The target is a DNA-binding protein from Fusobacterium, or possibly one domain of it.

Target sequence: MVNIQNPTELYILKRLKELSEEDQLLAEEMVRSLGEWCRVEEVASYLKKSTRSIYQRIANDEIISRHYGNSVIIFTRSLIFILEKRENWKRSK

Starting nanobody: EVQLVESGGGLVQAGESLRLSCAASGSISSFILFGWYRQPPGKQREGVAAISRSGGAKYAESVKGRFAISKANAKNTVYLQMNSLRPEDTAVYYCKVSNLSSAYWGQGTQVTVSS

This is the structural model for those sequences.
């Protein structure tokens, strides 16, 4: 459950309700791996990205985050919107 | 990198069943998502069924209750069991496997359902 803090989060939550069947399964697999909420360091390791790039995504309101004590935690399902997937069956020269 | 080869397509009568297979050239254990898509004549490719690494499955509304997706990791193969086939199921069926960064597609197998 996510308590909405601003309009950008409402938009993200609406997009999550509209995910394709494929993306719903992908989001569930991410939650299975990371939990419903996860730390920035865990996201960085999982996506093979720097923590700096994850903080930039937070700063750009691309994913949902919260302060929990001295830590930043991320709503795992919202990570679906920052994946950089490539189609690889066809190669350019 | 992986290559996918679909098989099991063909011509059948309405009401009959087919089982599609998608054989991977290598291990599928590192992939997260496995799916079947189809392209009916003159139409855009559409999703049919998907199954995740953990076994959760989802289906297009038009095939729920008739089609079942499964996979066998030991055989590096994804399946689509297609029951109670209808003429509108006629399409080229494609297999897809993906991880967080990449998706791989097969070349497709034709399924034709006559009335």
């Amino acid at each position: 459950m996510v308590n909405i803090q601003n309009p950008t989060e409402l938009y993200i939550l609406k997009r999550l309700k509209e995910l394709s069947e494929e993306d719903q399964l992908l989001a569930e697999e991410m939650v299975r791996s990371l939990g419903e909420w996860c730390r920035v360091e865990e996201v960085a390791s999982y996506l093979k990205k720097s923590t700096r790039s994850i903080y930039q995504r937070i700063a750009n309101d691309e994913i949902i985050s919260r302060h929990y004590g001295n830590s930043v935690i991320i709503f795992t399902r919202s990570l679906i919107f920052i994946l950089e997937k490539r189609e690889n069956w066809k190669r350019s020269k | 990198e992986v290559q996918l080869v679909e098989s099991g397509g063909g011509l059948v009568q309405a009401g009959e069943s087919l089982r599609l297979s998608c054989a991977a050239s290598g291990s599928i254990s590192s992939f997260i998502l496995f799916g079947w898509y189809r392209q009916p004549p003159g139409k855009q490719r559409e999703g049919v069924a998907a199954i995740s690494r953990s076994g959760g499955a989802k289906y297009a509304e038009s095939v729920k209750g008739r089609f079942a997706i499964s996979k066998a990791n030991a055989k590096n193969t994804v399946y689509l069991q297609m029951n109670s086939l209808r003429p509108e199921d006629t399409a080229v069926y494609y297999c897809k496997v993906s991880n967080l960064s990449s998706a791989y597609w097969g070349q497709g197998t034709q399924v034709t359902v006559s009335s």

The site spans a glutamate-rich helix from Glu21 to Arg32, a neighbouring patch around Tyr46 and Leu47, and a loop and strand from Leu83 to Lys90. All structures and outcomes here were computed, and none was tested experimentally. Numbering runs sequentially along each chain rather than by an antibody scheme. Every mutation was in the nanobody, and each mutant was built on and compared with the best design so far.

## Mutant 1: position 100

Phenylalanine went in place of Leu100, a CDR3 residue resting on the target's Met30, Tyr46 and Leu83. The mutation was predicted to destabilize the complex. The ring also reached target Leu26 and Leu47, so the contacts did not explain the loss.

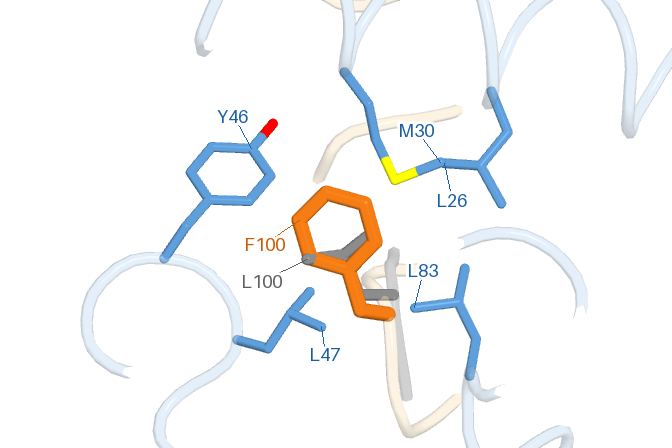
Phenylalanine in place of Leu100 near Leu26, Met30, Tyr46, Leu47 and Leu83, with the old side chain gray, the new one orange and target residues blue. Each close-up shows one of several predicted models, with close polar atoms joined by dashes; some don't hold up in repeat predictions, and the text doesn't count them.

## Mutant 2: positions 54 and 100

The same phenylalanine was paired with aspartate in place of Ser54, which in CDR2 hydrogen-bonded to the target's Glu29 and touched its Arg32. This mutant was far inferior by the score, with no reliable binding geometry. Since phenylalanine alone cost less, the aspartate probably added harm by facing Glu29 with a like charge.

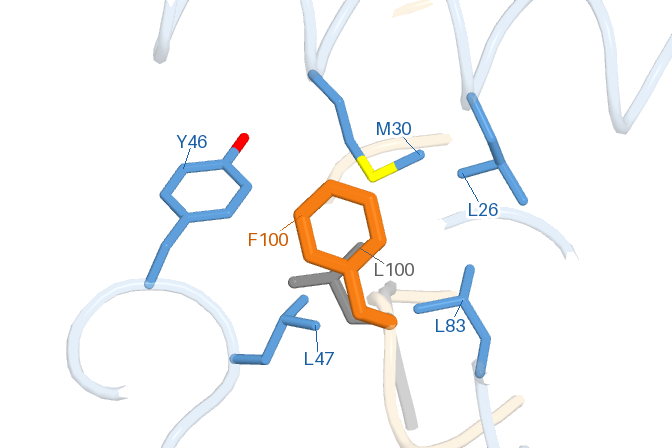
Phenylalanine in place of Leu100 beside target Leu26, Met30, Tyr46, Leu47 and Leu83.

## Mutant 3: position 52

Asparagine was tried in place of Ser52, a CDR2 residue that touched the target's Leu25 and hydrogen-bonded to its Glu29. The result was inferior by the score. Asparagine bonded to the backbone of Leu25 instead of to Glu29, and the nanobody's Leu100 lost target Met30, apparently a poor trade in this setting.

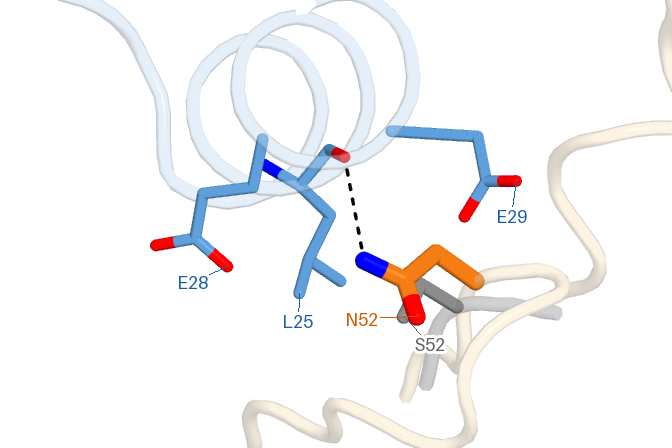
Asparagine in place of Ser52 beside target Leu25, Glu28 and Glu29.

## Mutant 4: positions 98 and 101

CDR3 received glutamate in place of Ser98, which grazed the target's Glu22 and Lys85, and glycine in place of Ser101, whose backbone paired with target Arg86. Strong destabilization was predicted. The glutamate sat near Glu22 and the backbone pairing vanished, so repulsion, a looser loop or both could be responsible.

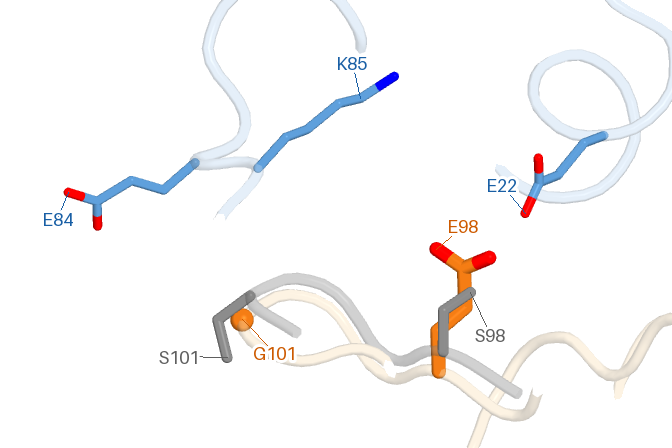
Glutamate in place of Ser98 and glycine in place of Ser101, with target Glu22, Glu84 and Lys85.

## Mutant 5: positions 32 and 52

Phenylalanine in place of Ile32 came with alanine in place of Ser52. The CDR1 isoleucine had lain against the target's Leu26 and Glu29, and the serine had bonded to Glu29. The pair was much inferior by the score and could not be placed confidently. The ring may have crowded the helix, while alanine lacked the bonding hydroxyl.

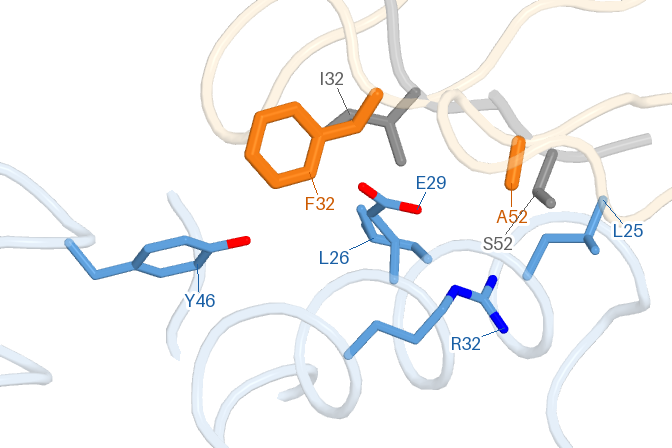
Phenylalanine in place of Ile32 and alanine in place of Ser52, with target Leu25, Leu26, Glu29, Arg32 and Tyr46.

## Mutant 6: positions 33 and 102

This mutant had arginine in place of Leu33, which contacted the target's Glu22 and Leu25 from CDR1, and tyrosine in place of Ser102, which only brushed the target around Arg86. It was predicted to destabilize the complex greatly, and no trustworthy arrangement emerged. Arginine may have been too long for the space, though the tyrosine could have contributed.

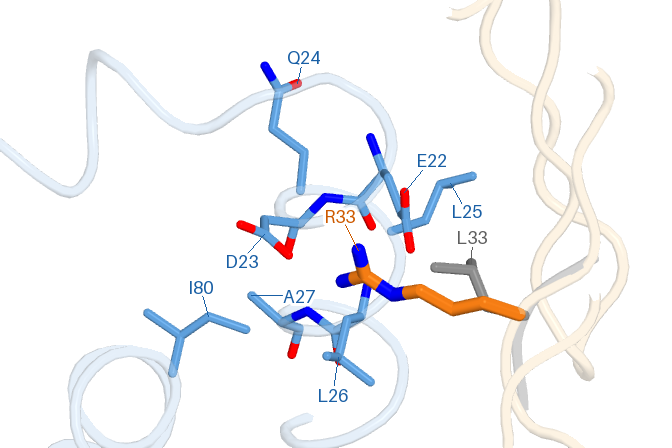
Arginine in place of Leu33, overlaid on the earlier design's pose, near target Glu22, Leu25 and Leu26.

## Mutant 7: positions 33 and 100

Valine in place of Leu33 was combined with phenylalanine in place of Leu100, changing the residues that touched target Glu22 and Leu25, and Met30, Tyr46 and Leu83, respectively. Together they were predicted to stabilize the complex, and both were carried forward. Valine added target Leu26, and the ring added Leu26, Glu29 and Leu47. Phenylalanine alone had been unfavorable, so the smaller valine perhaps let the helix settle against both loops. Valine was never tried by itself.

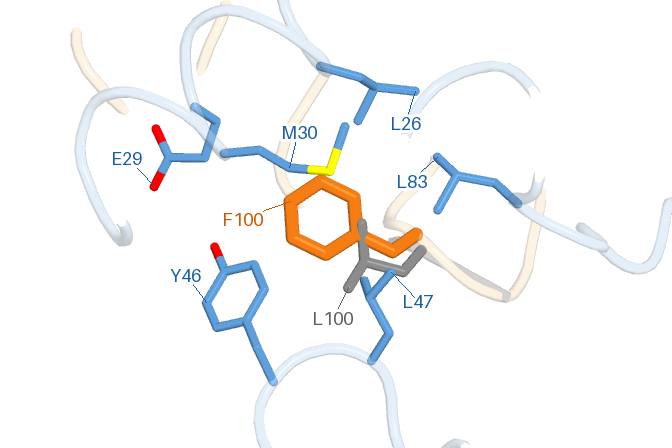
Phenylalanine in place of Leu100 among target Leu26, Glu29, Met30, Tyr46, Leu47 and Leu83.

## Mutant 8: position 33

Next came isoleucine in place of Val33, which sat against the target's Glu22, Leu25 and Leu26. It proved inferior by the score. Those contacts remained, but salt bridges from nanobody Arg53 to target Glu29 and from nanobody Lys96 to target Glu87 disappeared, while CDR2 regained some hydrogen bonds. One extra carbon may have shifted the fit.

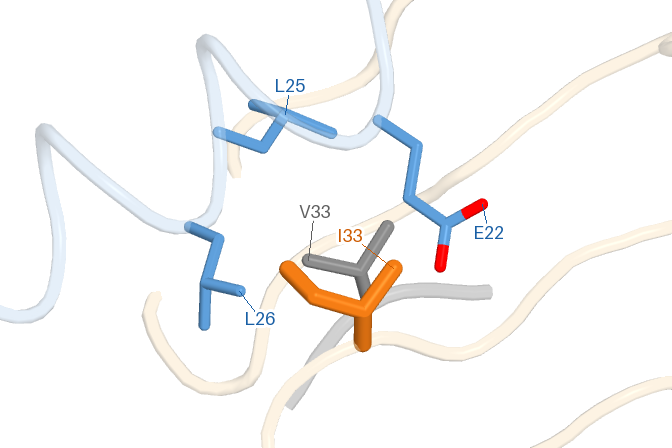
Isoleucine in place of Val33 beside target Glu22, Leu25 and Leu26.

## Mutant 9: position 103

Glycine was put in place of Ala103, whose backbone in CDR3 paired with the target's Arg86 and Asn88. The mutant was superior by the score and became the best design so far. Its contacts were unchanged and offered no explanation, although glycine's flexibility might ease the strand pairing.

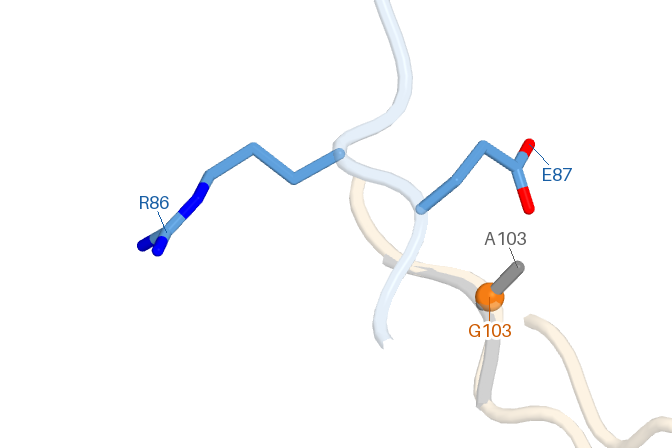
Glycine in place of Ala103 beside target Arg86 and Glu87.

## Mutant 10: positions 53 and 54

Asparagine went in place of both Arg53, salt-bridged to the target's Glu29, and Ser54, by now only skimming target Arg32. The mutant was about level by the score and was not kept. Neither asparagine made a firm contact, suggesting that the salt bridge was dispensable.

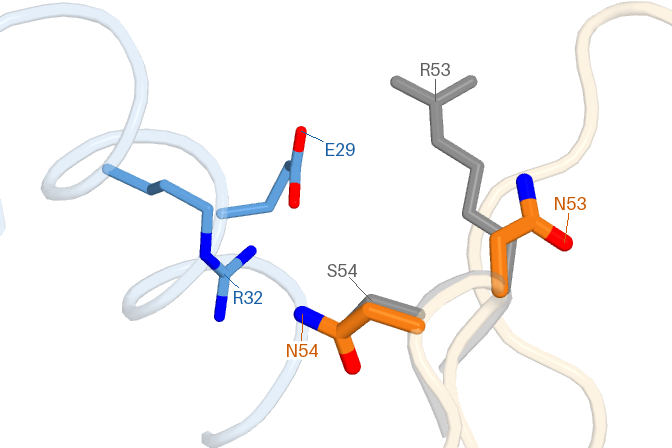
Asparagines in place of Arg53 and Ser54 near target Glu29 and Arg32.

## Mutant 11: positions 52 and 101

Asparagine in place of Ser52, which now touched only the target's Leu25, accompanied phenylalanine in place of Ser101, the backbone partner of target Arg86. The prediction was a more stable complex, and both mutations were kept. The ring lay against target Leu47 and Lys48 with the backbone bond intact, while asparagine stayed on Leu25. The added nonpolar contact is a plausible cause, but neither mutation was isolated here. Unlike in mutant 3, Ser52 had no bond to Glu29 to lose.

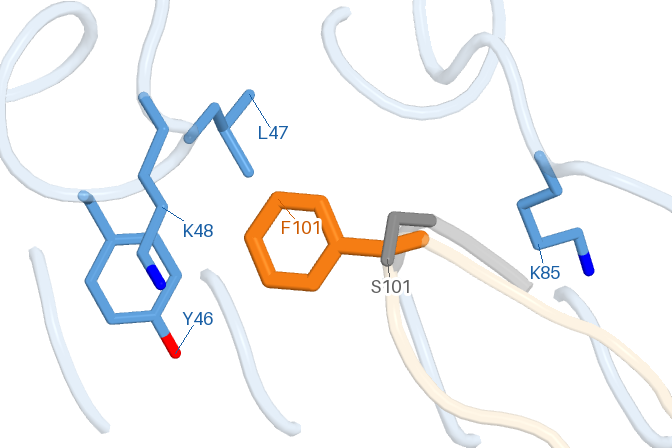
Phenylalanine in place of Ser101 near target Tyr46, Leu47, Lys48 and Lys85.

## Mutant 12: positions 51 and 98

Leucine was placed at CDR2's Ile51, which scarcely reached the target's Leu25, along with isoleucine in place of Ser98, now hydrogen-bonded to target Glu22. By the score, this was far inferior. Leucine remained peripheral, while isoleucine met Glu22 without bonding, and nanobody contacts with target Glu21 were lost. Covering a carboxylate with a nonpolar group was probably part of the cost.

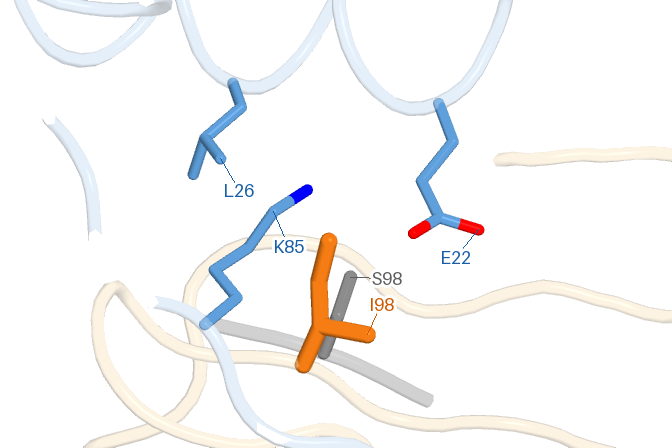
Isoleucine in place of Ser98 near target Glu22, Leu26 and Lys85.

## Mutant 13: positions 102 and 104

The mutations were leucine in place of Ser102, barely in contact with the target, and serine in place of Tyr104, which leaned on target Asn88. Predicted stability was essentially unchanged, and neither was retained. Leucine touched target Arg86 and serine bonded to Asn88 as nearby backbone bonds rearranged, so these side chains seemed to allow some variety.

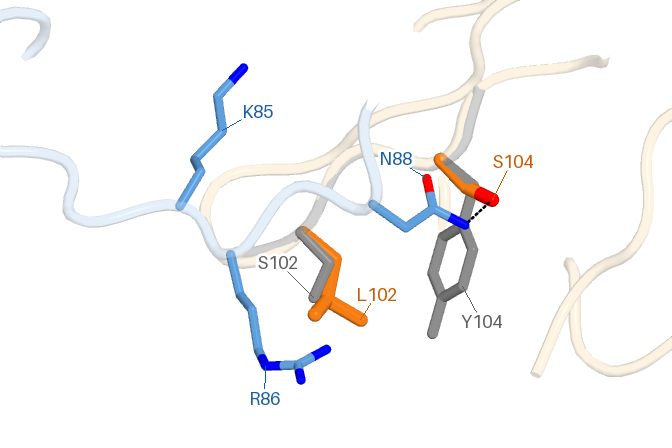
Leucine in place of Ser102 and serine in place of Tyr104, with target Lys85, Arg86 and Asn88.

## Mutant 14: positions 59 and 101

Asparagine in place of Tyr59, a CDR2 residue grazing the target's Glu21, was joined by proline in place of Phe101, which contacted target Leu47, Lys48 and Arg86. A large loss of stability was predicted. Position 59 stayed marginal, but the nanobody's backbone pairing with the target strand failed at both 101 and 103. Proline, which has no backbone NH to donate, was the likelier cause.

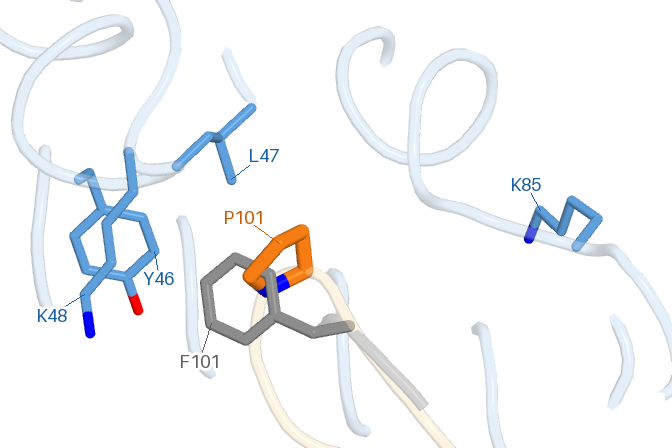
Proline in place of Phe101 near target Tyr46, Leu47, Lys48 and Lys85.

## Mutant 15: positions 59 and 100

Here phenylalanine stood in place of the peripheral Tyr59, and serine in place of Phe100, which had filled the patch around the target's Met30 and Tyr46. The mutant was inferior by the score. Serine bonded to Tyr46 and touched target Leu83 but left the other partners behind, and that lost burial likely outweighed the bond.

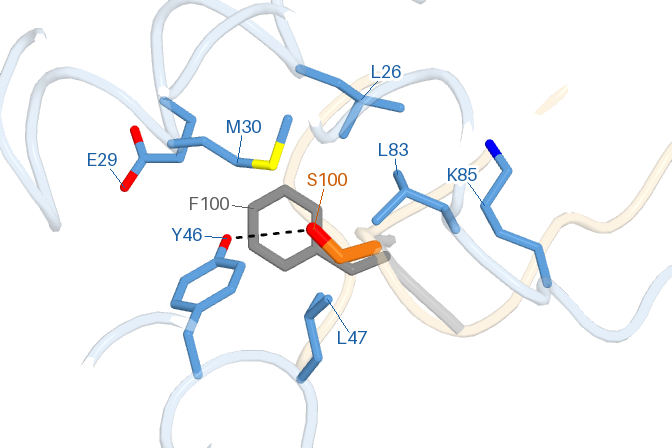
Serine in place of Phe100 with target Leu26, Glu29, Met30, Tyr46, Leu47, Leu83 and Lys85.

## Mutant 16: positions 33 and 103

Arginine in place of Val33, on the target's helix, was paired with proline in place of Gly103, bonded to target Arg86 and Asn88. They were predicted to destabilize the complex severely, leaving its geometry uncertain. Either could have sufficed, arginine by crowding the helix or proline by disrupting the strand pairing.

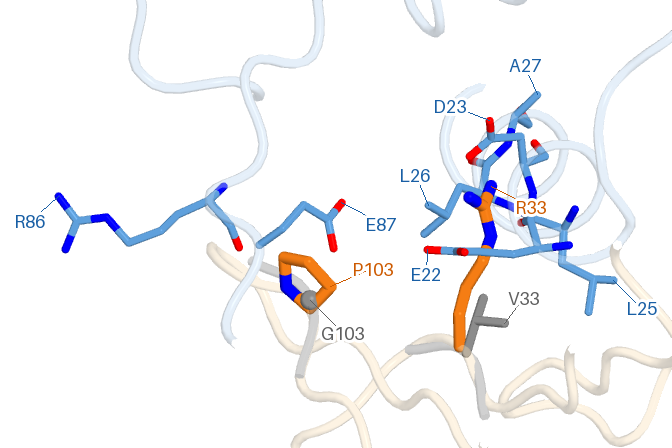
Arginine in place of Val33 and proline in place of Gly103, overlaid on the earlier design's pose, near target Glu22, Leu25, Leu26, Arg86 and Glu87.

## Mutant 17: positions 100 and 101

Proline in place of Phe100 and glutamine in place of Phe101 removed both rings from the target's surface around Tyr46 and Leu47. The outcome was far inferior by the score. Proline covered less of the patch, glutamine bonded to the backbone of Tyr46, and pairing with target Arg86 and Asn88 was lost. The loop had probably changed shape as well as losing bulk.

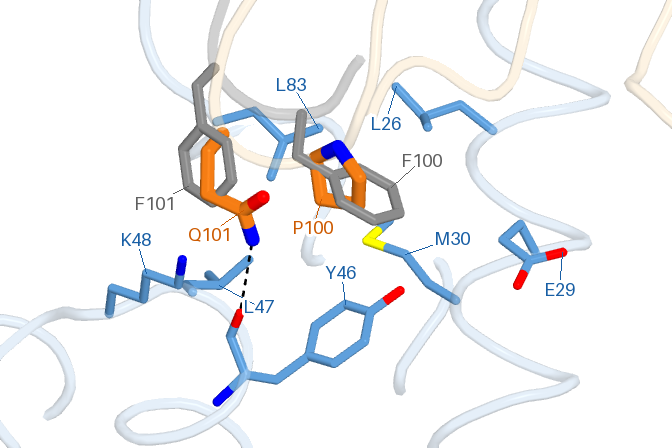
Proline in place of Phe100 and glutamine in place of Phe101, with target Leu26, Met30, Tyr46, Leu47, Lys48 and Leu83.

## Mutant 18: positions 52 and 98

Glutamate went in place of Asn52, beside the target's Leu25, and histidine in place of Ser98, bonded to target Glu22. The complex was predicted to be much less stable, despite a new salt bridge from the glutamate to target Arg32. Histidine gave up Glu22 for target Leu26 and Leu83, possibly displacing the nanobody's Phe100, which lost Leu26.

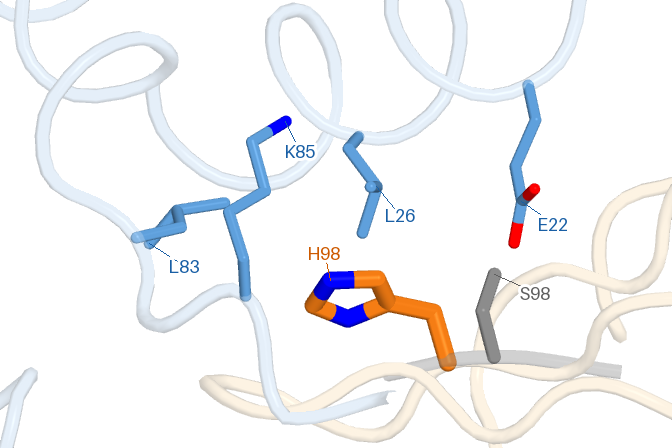
Histidine in place of Ser98 near target Glu22, Leu26, Leu83 and Lys85.

## Mutant 19: positions 52 and 101

Threonine in place of Asn52, next to the target's Leu25, came with glutamine in place of Phe101, which lay on target Leu47 and Lys48. This pair was greatly inferior by the score. Contact with Leu25 and the backbone bond to target Arg86 survived, but the packing on Leu47 and Lys48 did not. That suggests the ring mattered, though threonine's share is unknown.

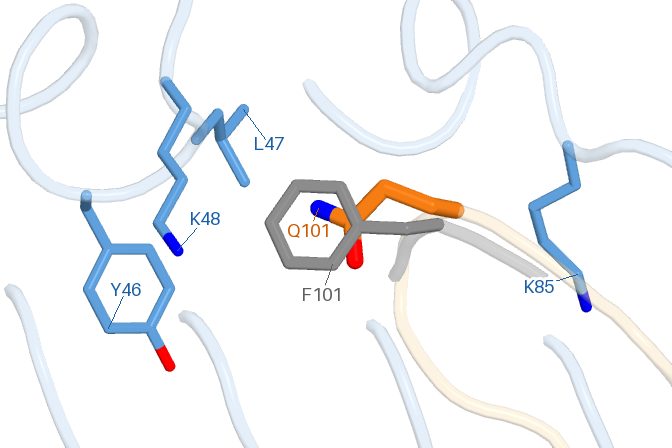
Glutamine in place of Phe101 near target Tyr46, Leu47, Lys48 and Lys85.

## The resulting design

Mutant 11 was the best overall, carrying Val33, Asn52, Phe100, Phe101 and Gly103. It was far superior to the start by the score, and its interface was predicted with confidence.

Final nanobody: EVQLVESGGGLVQAGESLRLSCAASGSISSFIVFGWYRQPPGKQREGVAAINRSGGAKYAESVKGRFAISKANAKNTVYLQMNSLRPEDTAVYYCKVSNFFSGYWGQGTQVTVSS

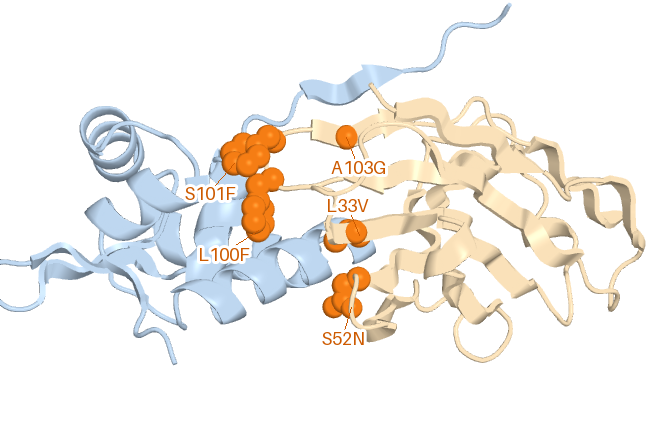
The final complex, with the target pale blue, the nanobody pale orange and side chains that differ from the start as orange spheres.

The predictions favor a nanobody with compact nonpolar residues on the helix and aromatic ones on the adjoining patch. Its Ile32 and small Val33 fit against the helix around target Leu26. Phe100, favored when paired with that valine, covers target Met30, Tyr46 and Leu83, and Phe101 extends the contact to target Leu47 and Lys48. The backbone at nanobody positions 101, 103 and 105 pairs with the target's strand, with glycine preferred to alanine at 103.

The target's acidic residues are met by polar partners: nanobody Tyr37, Lys96 and the small Ser98 at Glu22, Lys96 also at Glu87, and Lys58 at Glu28. Of these, only Ser98 was varied. Judging largely from paired mutations, the predictions disfavor acidic residues facing the helix, extra bulk at nanobody positions 32, 33 or 98, proline in the CDR3 segment that meets the target, and loss of either ring at 100 or 101.